# Reshaping a nanobody against a DUF7344 protein

The starting nanobody covers a mostly helical surface of a DUF7344 domain-containing protein from Haloferacales, where exposed leucine and isoleucine lie beside acidic and basic side chains. Nothing here has been tested at the bench: structures and binding outcomes are all computed.

Target sequence: MEQQTNSVTTSTALELLKNPCRKALLQQLILVEQQPVHLDHLIGLLPDGNSPEAQAQLKTELHHIHLPKLADADVIAYNQTDETISYRSTRKIEKLIDFIDTSL

Starting nanobody: QVQLQESGGGLVQPGGSLRLSCTASESIRRFFIMGWYRQISGKERELVARILTSSDVADYSDSVKGRFTITRDNTKNTVYLQMNSLKRGDTAVYYCNADTNDDERPENIWGQGTQVTVSS

The two are predicted to dock like this:
Amino acid sequence: MEQQTNSVTTSTALELLKNPCRKALLQQLILVEQQPVHLDHLIGLLPDGNSPEAQAQLKTELHHIHLPKLADADVIAYNQTDETISYRSTRKIEKLIDFIDTSL
Amino acid sequence: QVQLQESGGGLVQPGGSLRLSCTASESIRRFFIMGWYRQISGKERELVARILTSSDVADYSDSVKGRFTITRDNTKNTVYLQMNSLKRGDTAVYYCNADTNDDERPENIWGQGTQVTVSS
């Protein structure tokens, strides 16, 4: 039946990027050299992760909301047992991030 | 076509600082990621730091984190590497690298390198 591609639709990509937390997470994942990367490492790099309380809240939101959305779109691979994340190179996501940051 | 020119290398004592510059022959907004790599004699080239050219989000290797800072100045088409608290182990040829976000003409561009020597 279907030609399942590894690419995300434009509508899905825009939905993912409308949330500042997901956008910031993806920006860090694009740059991190060693992957898979531990979730706690990424939380320490995000703007809202500057206190233990803020990090715990952010981790809860990532685990329940943001990482599932990104994984369902095949933009990341999330190993929940190890709490590790790998970015799946997605050119459309990268182009949209670049456009948002340069043109808007 | 696009050329990257590194400058700012030299001889410095341990604990000293240097600032490397990498100037592109075109606007760096043409690139998605720019960064600095280094080759320590007898080893493979390794990542030092990378930056998104549109947003200043940056990442660093563990060996330089807290000591080196990558920045950009789009008006000068230049990316900088500020290197503080230099150690003898930082001695290497430092290379600038740029990667395009252009599906039609993907390019990965390297500079010629600049020598940094940390020695007393």

Numbering runs sequentially along each chain, not by an antibody scheme. Residues belong to the nanobody unless marked as the target's. Each design edits the reference, the best design so far.

## 1. D99→R

In CDR3, D99 has no steady target contact. What does reversing its charge do?

Result: The design ranks better and becomes the reference. R99 also lacks a steady contact, but D102 gains a backbone hydrogen bond to target R91. A positive charge may suit the neighborhood of acidic target E94.

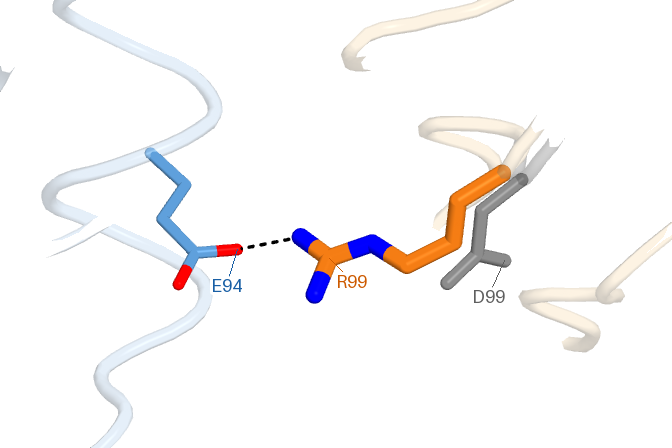
D99→R near target E94, with the old side chain gray, the new one orange and target residues blue. In every panel, a dashed line is a polar contact in that particular model; the text goes by what most predictions agree on, which may be fewer bonds.

## 2. I28→L, L52→W, D59→L

I28 in CDR1 makes no lasting contact. In CDR2, L52 rests on target Q27 and L31, and D59 on target L31. How does this more hydrophobic set fare?

Result: It ranks far worse. No reliable binding pose emerges, so contacts cannot single out a cause.

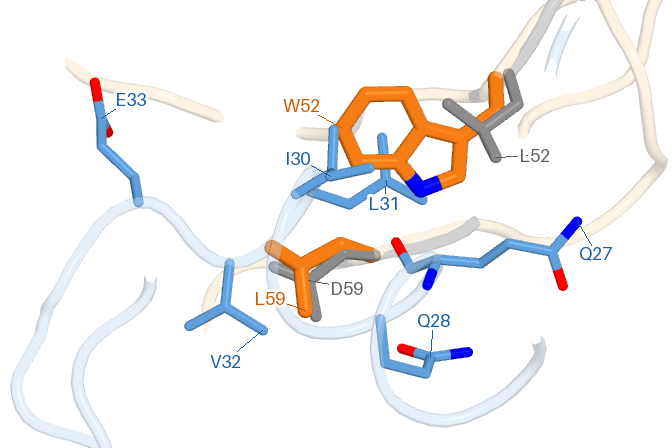
L52→W and D59→L laid onto the reference pose, near target Q27, I30, L31 and V32.

## 3. S54→F

S54 in CDR2 lies against target D101. What happens with an aromatic ring here?

Result: The edit is predicted to be severely damaging, leaving no dependable pose. A bulky, nonpolar ring probably fits poorly against this acidic stretch of helix.

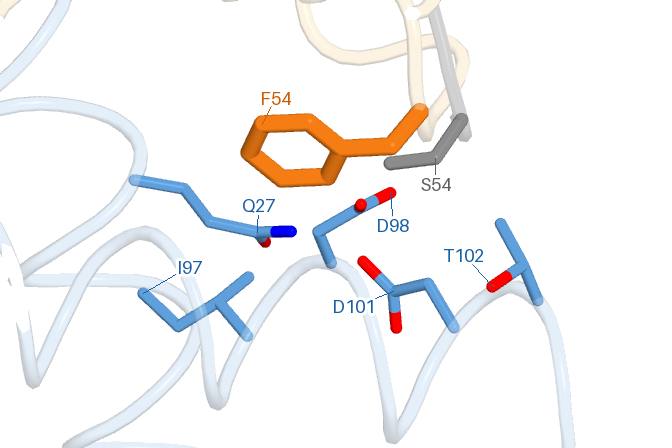
S54→F near target I97, D98, D101 and T102.

## 4. R30→S, I51→S, D59→L

R30 in CDR1 has no steady partner, I51 in CDR2 grazes target L31, and D59 leans on that same leucine. Do these edits help or hurt?

Result: This design ranks far better and is the new reference. L59 packs against target L31, V32 and L45, the serines add no contacts, and Y37 and R50 gain polar bonds to target E33. Swapping a charge for leucine on a hydrophobic patch is a plausible reason, though it is not isolated.

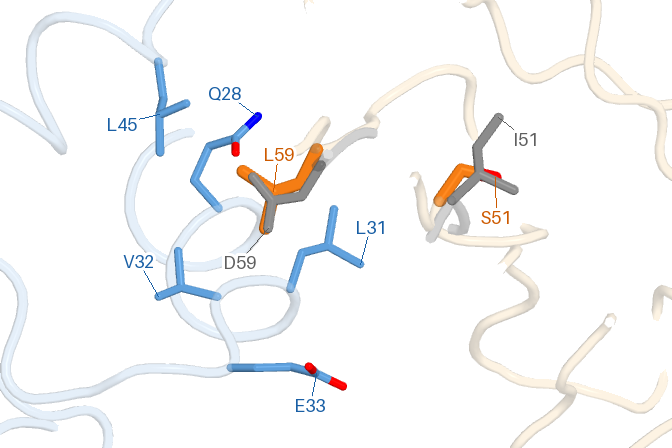
D59→L and I51→S near target L31, V32, E33 and L45.

## 5. F32→L, S55→P, D103→Y

F32 in CDR1 contacts target I30, E94 and D98. S55 in CDR2 brushes target Q27 and D101, and D103 in CDR3 forms a salt bridge with target R91. What follows from replacing all three?

Result: The edits are predicted to destabilize the complex. L32 keeps only target E94, P55 has no steady contact, and Y103 lies against target R91 and K95. The new packing may not repay the lost charge pair and ring.

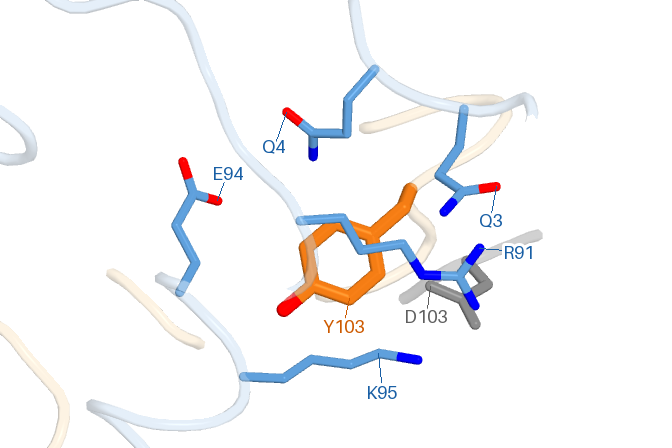
D103→Y near target R91, E94 and K95.

## 6. F32→V, R50→K, P106→Y

F32 covers target I30, E94 and D98. R50 in CDR2 hydrogen-bonds to the backbone of target L31 and pairs with target E33, while P106 in CDR3 has no steady partner. How does the ranking respond?

Result: The edits are predicted to be tolerated, and the reference stays. K50 preserves the arginine's interactions. V32 loses its contacts, but Y106 hydrogen-bonds to target E94, perhaps compensating.

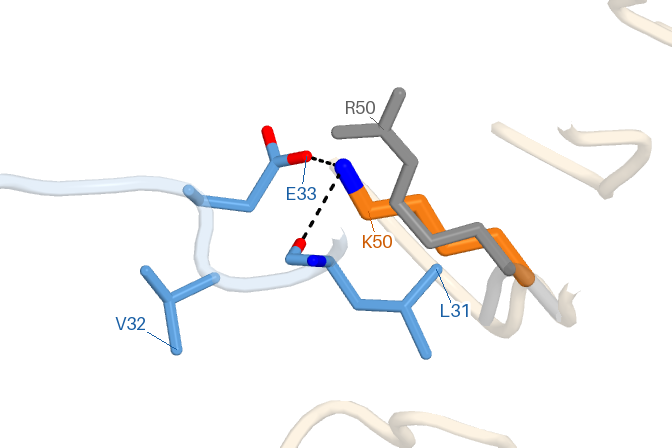
R50→K near target L31, V32 and E33.

## 7. S55→D, D103→T, P106→G

S55 skims target Q27 and D101, D103 pairs with target R91, and P106 is free of steady contacts. What does relocating a negative charge do?

Result: The design ranks worse. D55 hydrogen-bonds to target Q27 but sits close to target D101, where repulsion is likely. T103 trades the salt bridge for a backbone hydrogen bond.

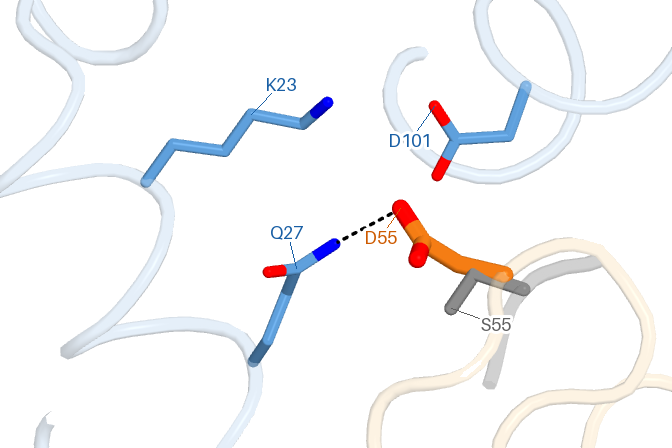
S55→D near target K23, Q27 and D101.

## 8. I33→P, R50→Q, N101→G

I33 in CDR1 rests on target L31, R50 engages target L31 and E33, and N101 in CDR3 hydrogen-bonds to target E94. What do these substitutions do to the complex?

Result: They are predicted to destabilize it greatly, and no credible pose remains. Altering three contacting residues may remove too much, and proline could distort CDR1.

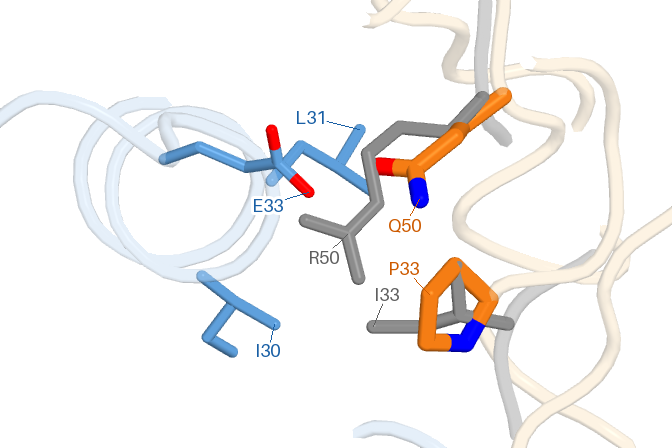
R50→Q and I33→P laid onto the reference pose, near target I30, L31 and E33.

## 9. S51→I, L59→D, R105→Y

S51 grazes target L31, L59 covers target L31, V32 and L45, and R105 in CDR3 has no steady contact. How do two reversions and a tyrosine fare?

Result: The design ranks worse. D59 retains only target L31, R50 loses its salt bridge, and Y105 finds no partner. This supports, without proving, a preference for leucine at 59.

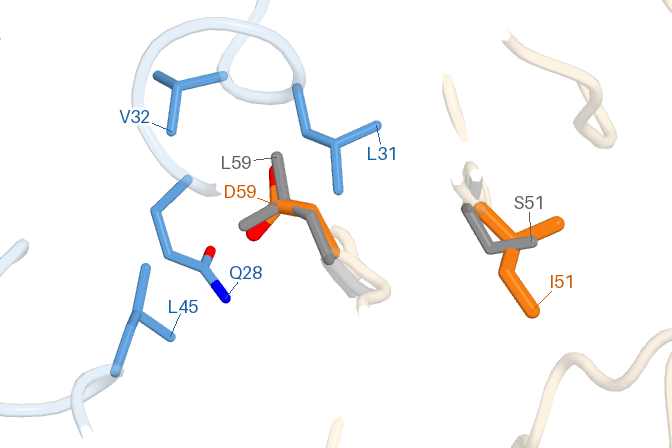
L59→D and S51→I near target L31, V32 and L45.

## 10. T100→S

T100 in CDR3 makes no lasting target contact. Does its methyl group matter?

Result: The ranking is essentially unchanged, and the edit is not kept. S100 has no steady contact either, so the methyl seems dispensable.

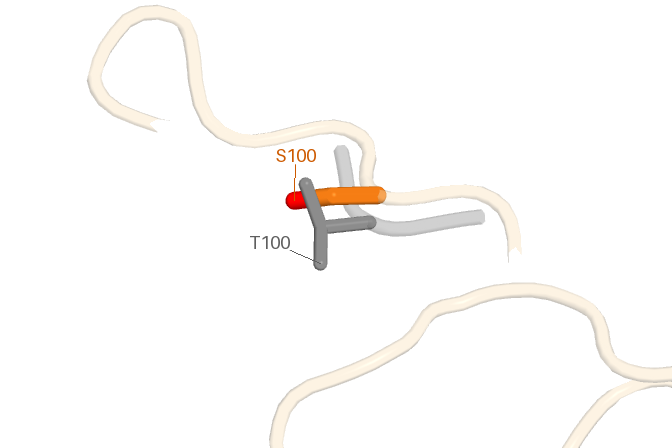
T100→S, with no target residue close enough to be drawn.

## 11. L52→V, S54→R, R99→G

In this reference, L52 touches target Q27 and L31, S54 meets target D98, and R99 forms a salt bridge with target E94. What does this reshuffling of sizes and charges do?

Result: It is predicted to be highly damaging. V52 keeps only target L31, G99 loses the bridge, and R54 lies against target T102 without forming a charge pair. Each could contribute.

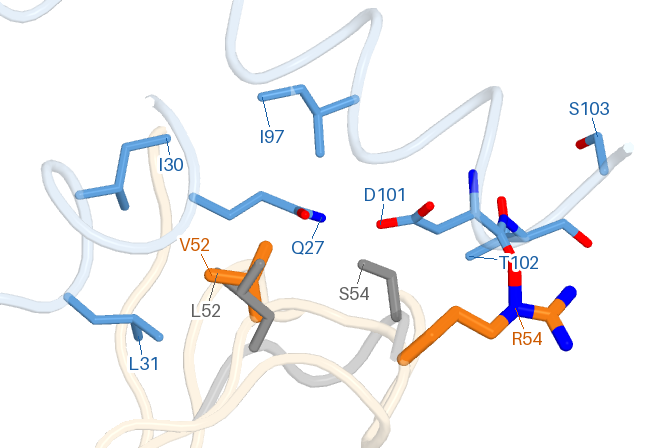
S54→R and L52→V near target Q27, L31, D101 and T102.

## 12. I33→A, A58→T, P106→W

I33 sits on target L31, A58 in CDR2 skims target Q28 and L31, and P106 has no steady partner. Where does this combination rank?

Result: It ranks far worse. T58 gains a backbone hydrogen bond to target Q28, but A33 scarcely reaches target L31, W106 only brushes target E94, and R50 loses its salt bridge. Thinner cover over the leucine may be part of the cost.

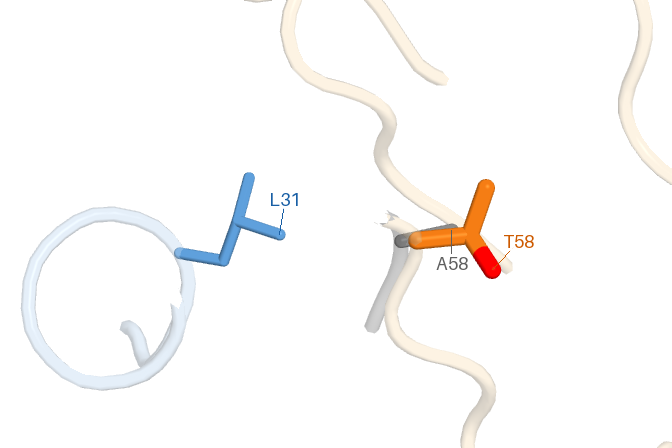
A58→T near target L31.

## 13. S51→N, S54→D, R99→K

S51 lightly touches target L31, S54 meets target D98, and R99 pairs with target E94. How do these polar replacements fare?

Result: The design ranks far worse and adopts a different pose, with K99 pairing with target D98. Repulsion between D54 and the acidic helix may disfavor the original arrangement.

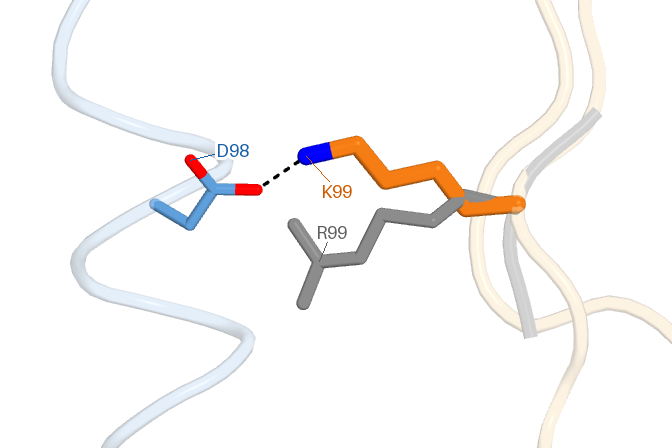
R99→K near target D98, with the old binder laid onto the new pose.

## 14. F32→N, V57→W, D103→Y

F32 contacts target I30, E94 and D98, V57 in CDR2 touches target Q27, and D103 pairs with target R91. What is the net effect of redistributing aromatic rings?

Result: It is predicted to be damaging. W57 spreads over target A24, Q27, Q28 and P47, but N32 hardly touches the target and Y103 gives up the salt bridge. Those losses may outweigh the gain.

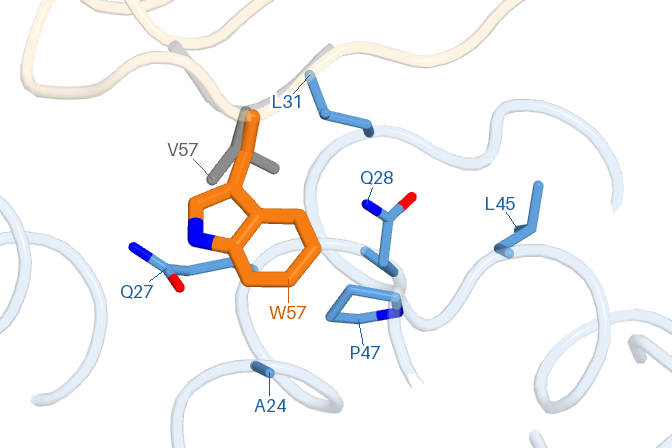
V57→W near target A24, Q27, Q28 and P47.

## 15. R50→P, D103→S, P106→F

R50 engages target L31 and E33, D103 pairs with target R91, and P106 makes no steady contact. What happens with uncharged replacements?

Result: The design ranks worse. P50 and S103 only graze the target, and F106 adds no contact. Losing both salt bridges and the hydrogen bond to target L31 is the likely cause.

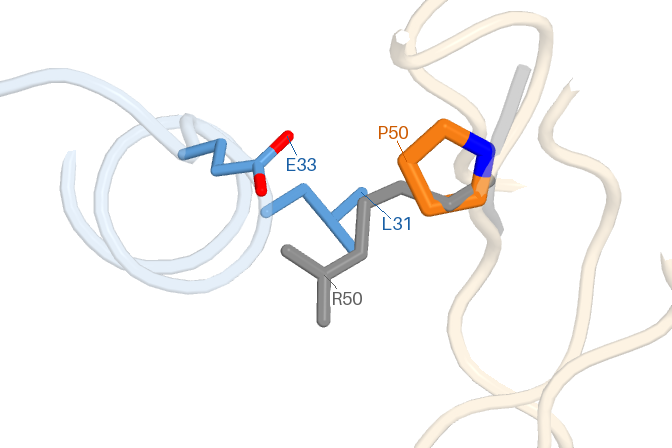
R50→P near target L31 and E33.

## 16. L52→W, T100→S, E104→D

L52 rests on target Q27 and L31, while T100 and E104 in CDR3 lack steady contacts. How does a larger ring with two conservative edits fare?

Result: The set is predicted to be advantageous and becomes the reference. W52 packs against target Q27, I30, L31 and I97 and hydrogen-bonds to the backbone of target Q27, plausibly tying two helices to one ring. S100 and N101 gain backbone hydrogen bonds to target R91, although R50 loses its salt bridge. Design 2 also had W52 and L59, so its poor showing may reflect I28→L or the different background.

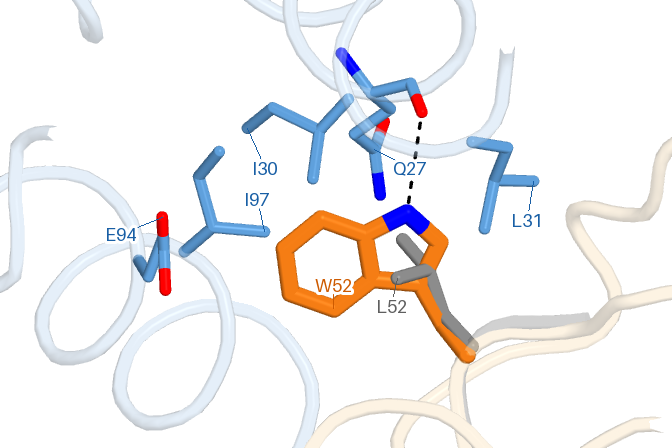
L52→W near target Q27, I30, L31 and I97.

## 17. W52→L, D104→E, P106→L

W52 spans target Q27, I30, L31 and I97, whereas D104 and P106 have no steady partners. What do these edits change?

Result: The design ranks worse. L52 keeps only target Q27 and L31, and L106 just brushes target R91. The smaller footprint at 52 is the likeliest explanation.

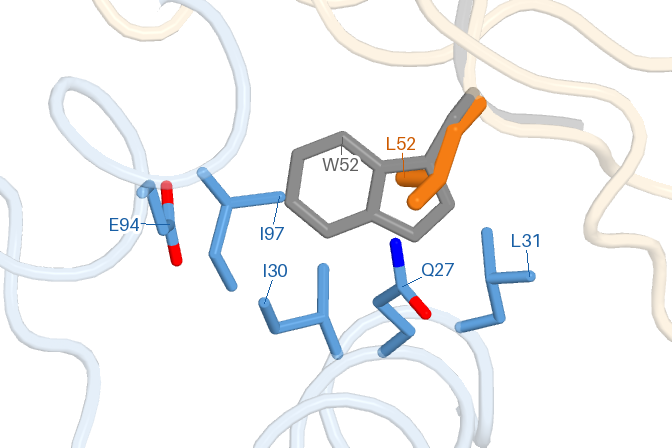
W52→L near target Q27, I30, L31 and I97.

## 18. W52→M

W52 provides broad packing and a hydrogen bond to the backbone of target Q27. How does flexible methionine compare?

Result: This single edit is predicted to destabilize the complex. M52 reaches target Q27, I30 and L31 but misses target I97 and the hydrogen bond, suggesting that the indole's size and NH group are useful.

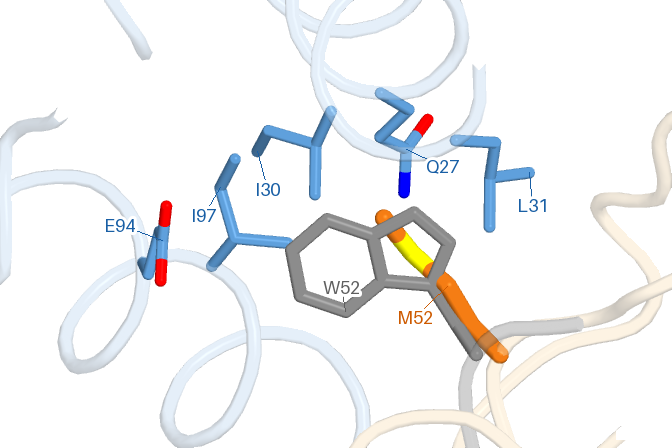
W52→M near target Q27, I30, L31 and I97.

## What this target wants

Design 16 is the best overall and ranks far better than the start. It carries R30→S, I51→S, L52→W, D59→L, D99→R, T100→S and E104→D.

Final nanobody: QVQLQESGGGLVQPGGSLRLSCTASESIRSFFIMGWYRQISGKERELVARSWTSSDVALYSDSVKGRFTITRDNTKNTVYLQMNSLKRGDTAVYYCNARSNDDDRPENIWGQGTQVTVSS

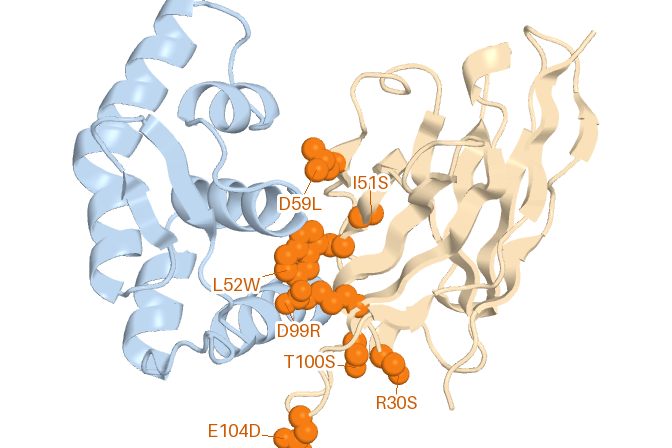
The final complex, with the target pale blue, the nanobody pale orange and side chains that differ from the start as orange spheres.

The predictions favor hydrophobic cover around target L31, from tryptophan at 52, leucine at 59 and isoleucine at 33. Position 50 appears to suit arginine or lysine, which can reach the backbone of target L31. On the charged side, they favor arginine at 99 for target E94 and aspartate at 103 for target R91 or K95, with F32 packing alongside. Support is firmest at 52 and 99, where single edits were compared.

Beside target D98 and D101, the predictions favor small, neutral serines at 54 and 55. They argue against bulk at 54, acidic side chains at 54, 55 or 59, and giving up the charge at 103 for extra packing.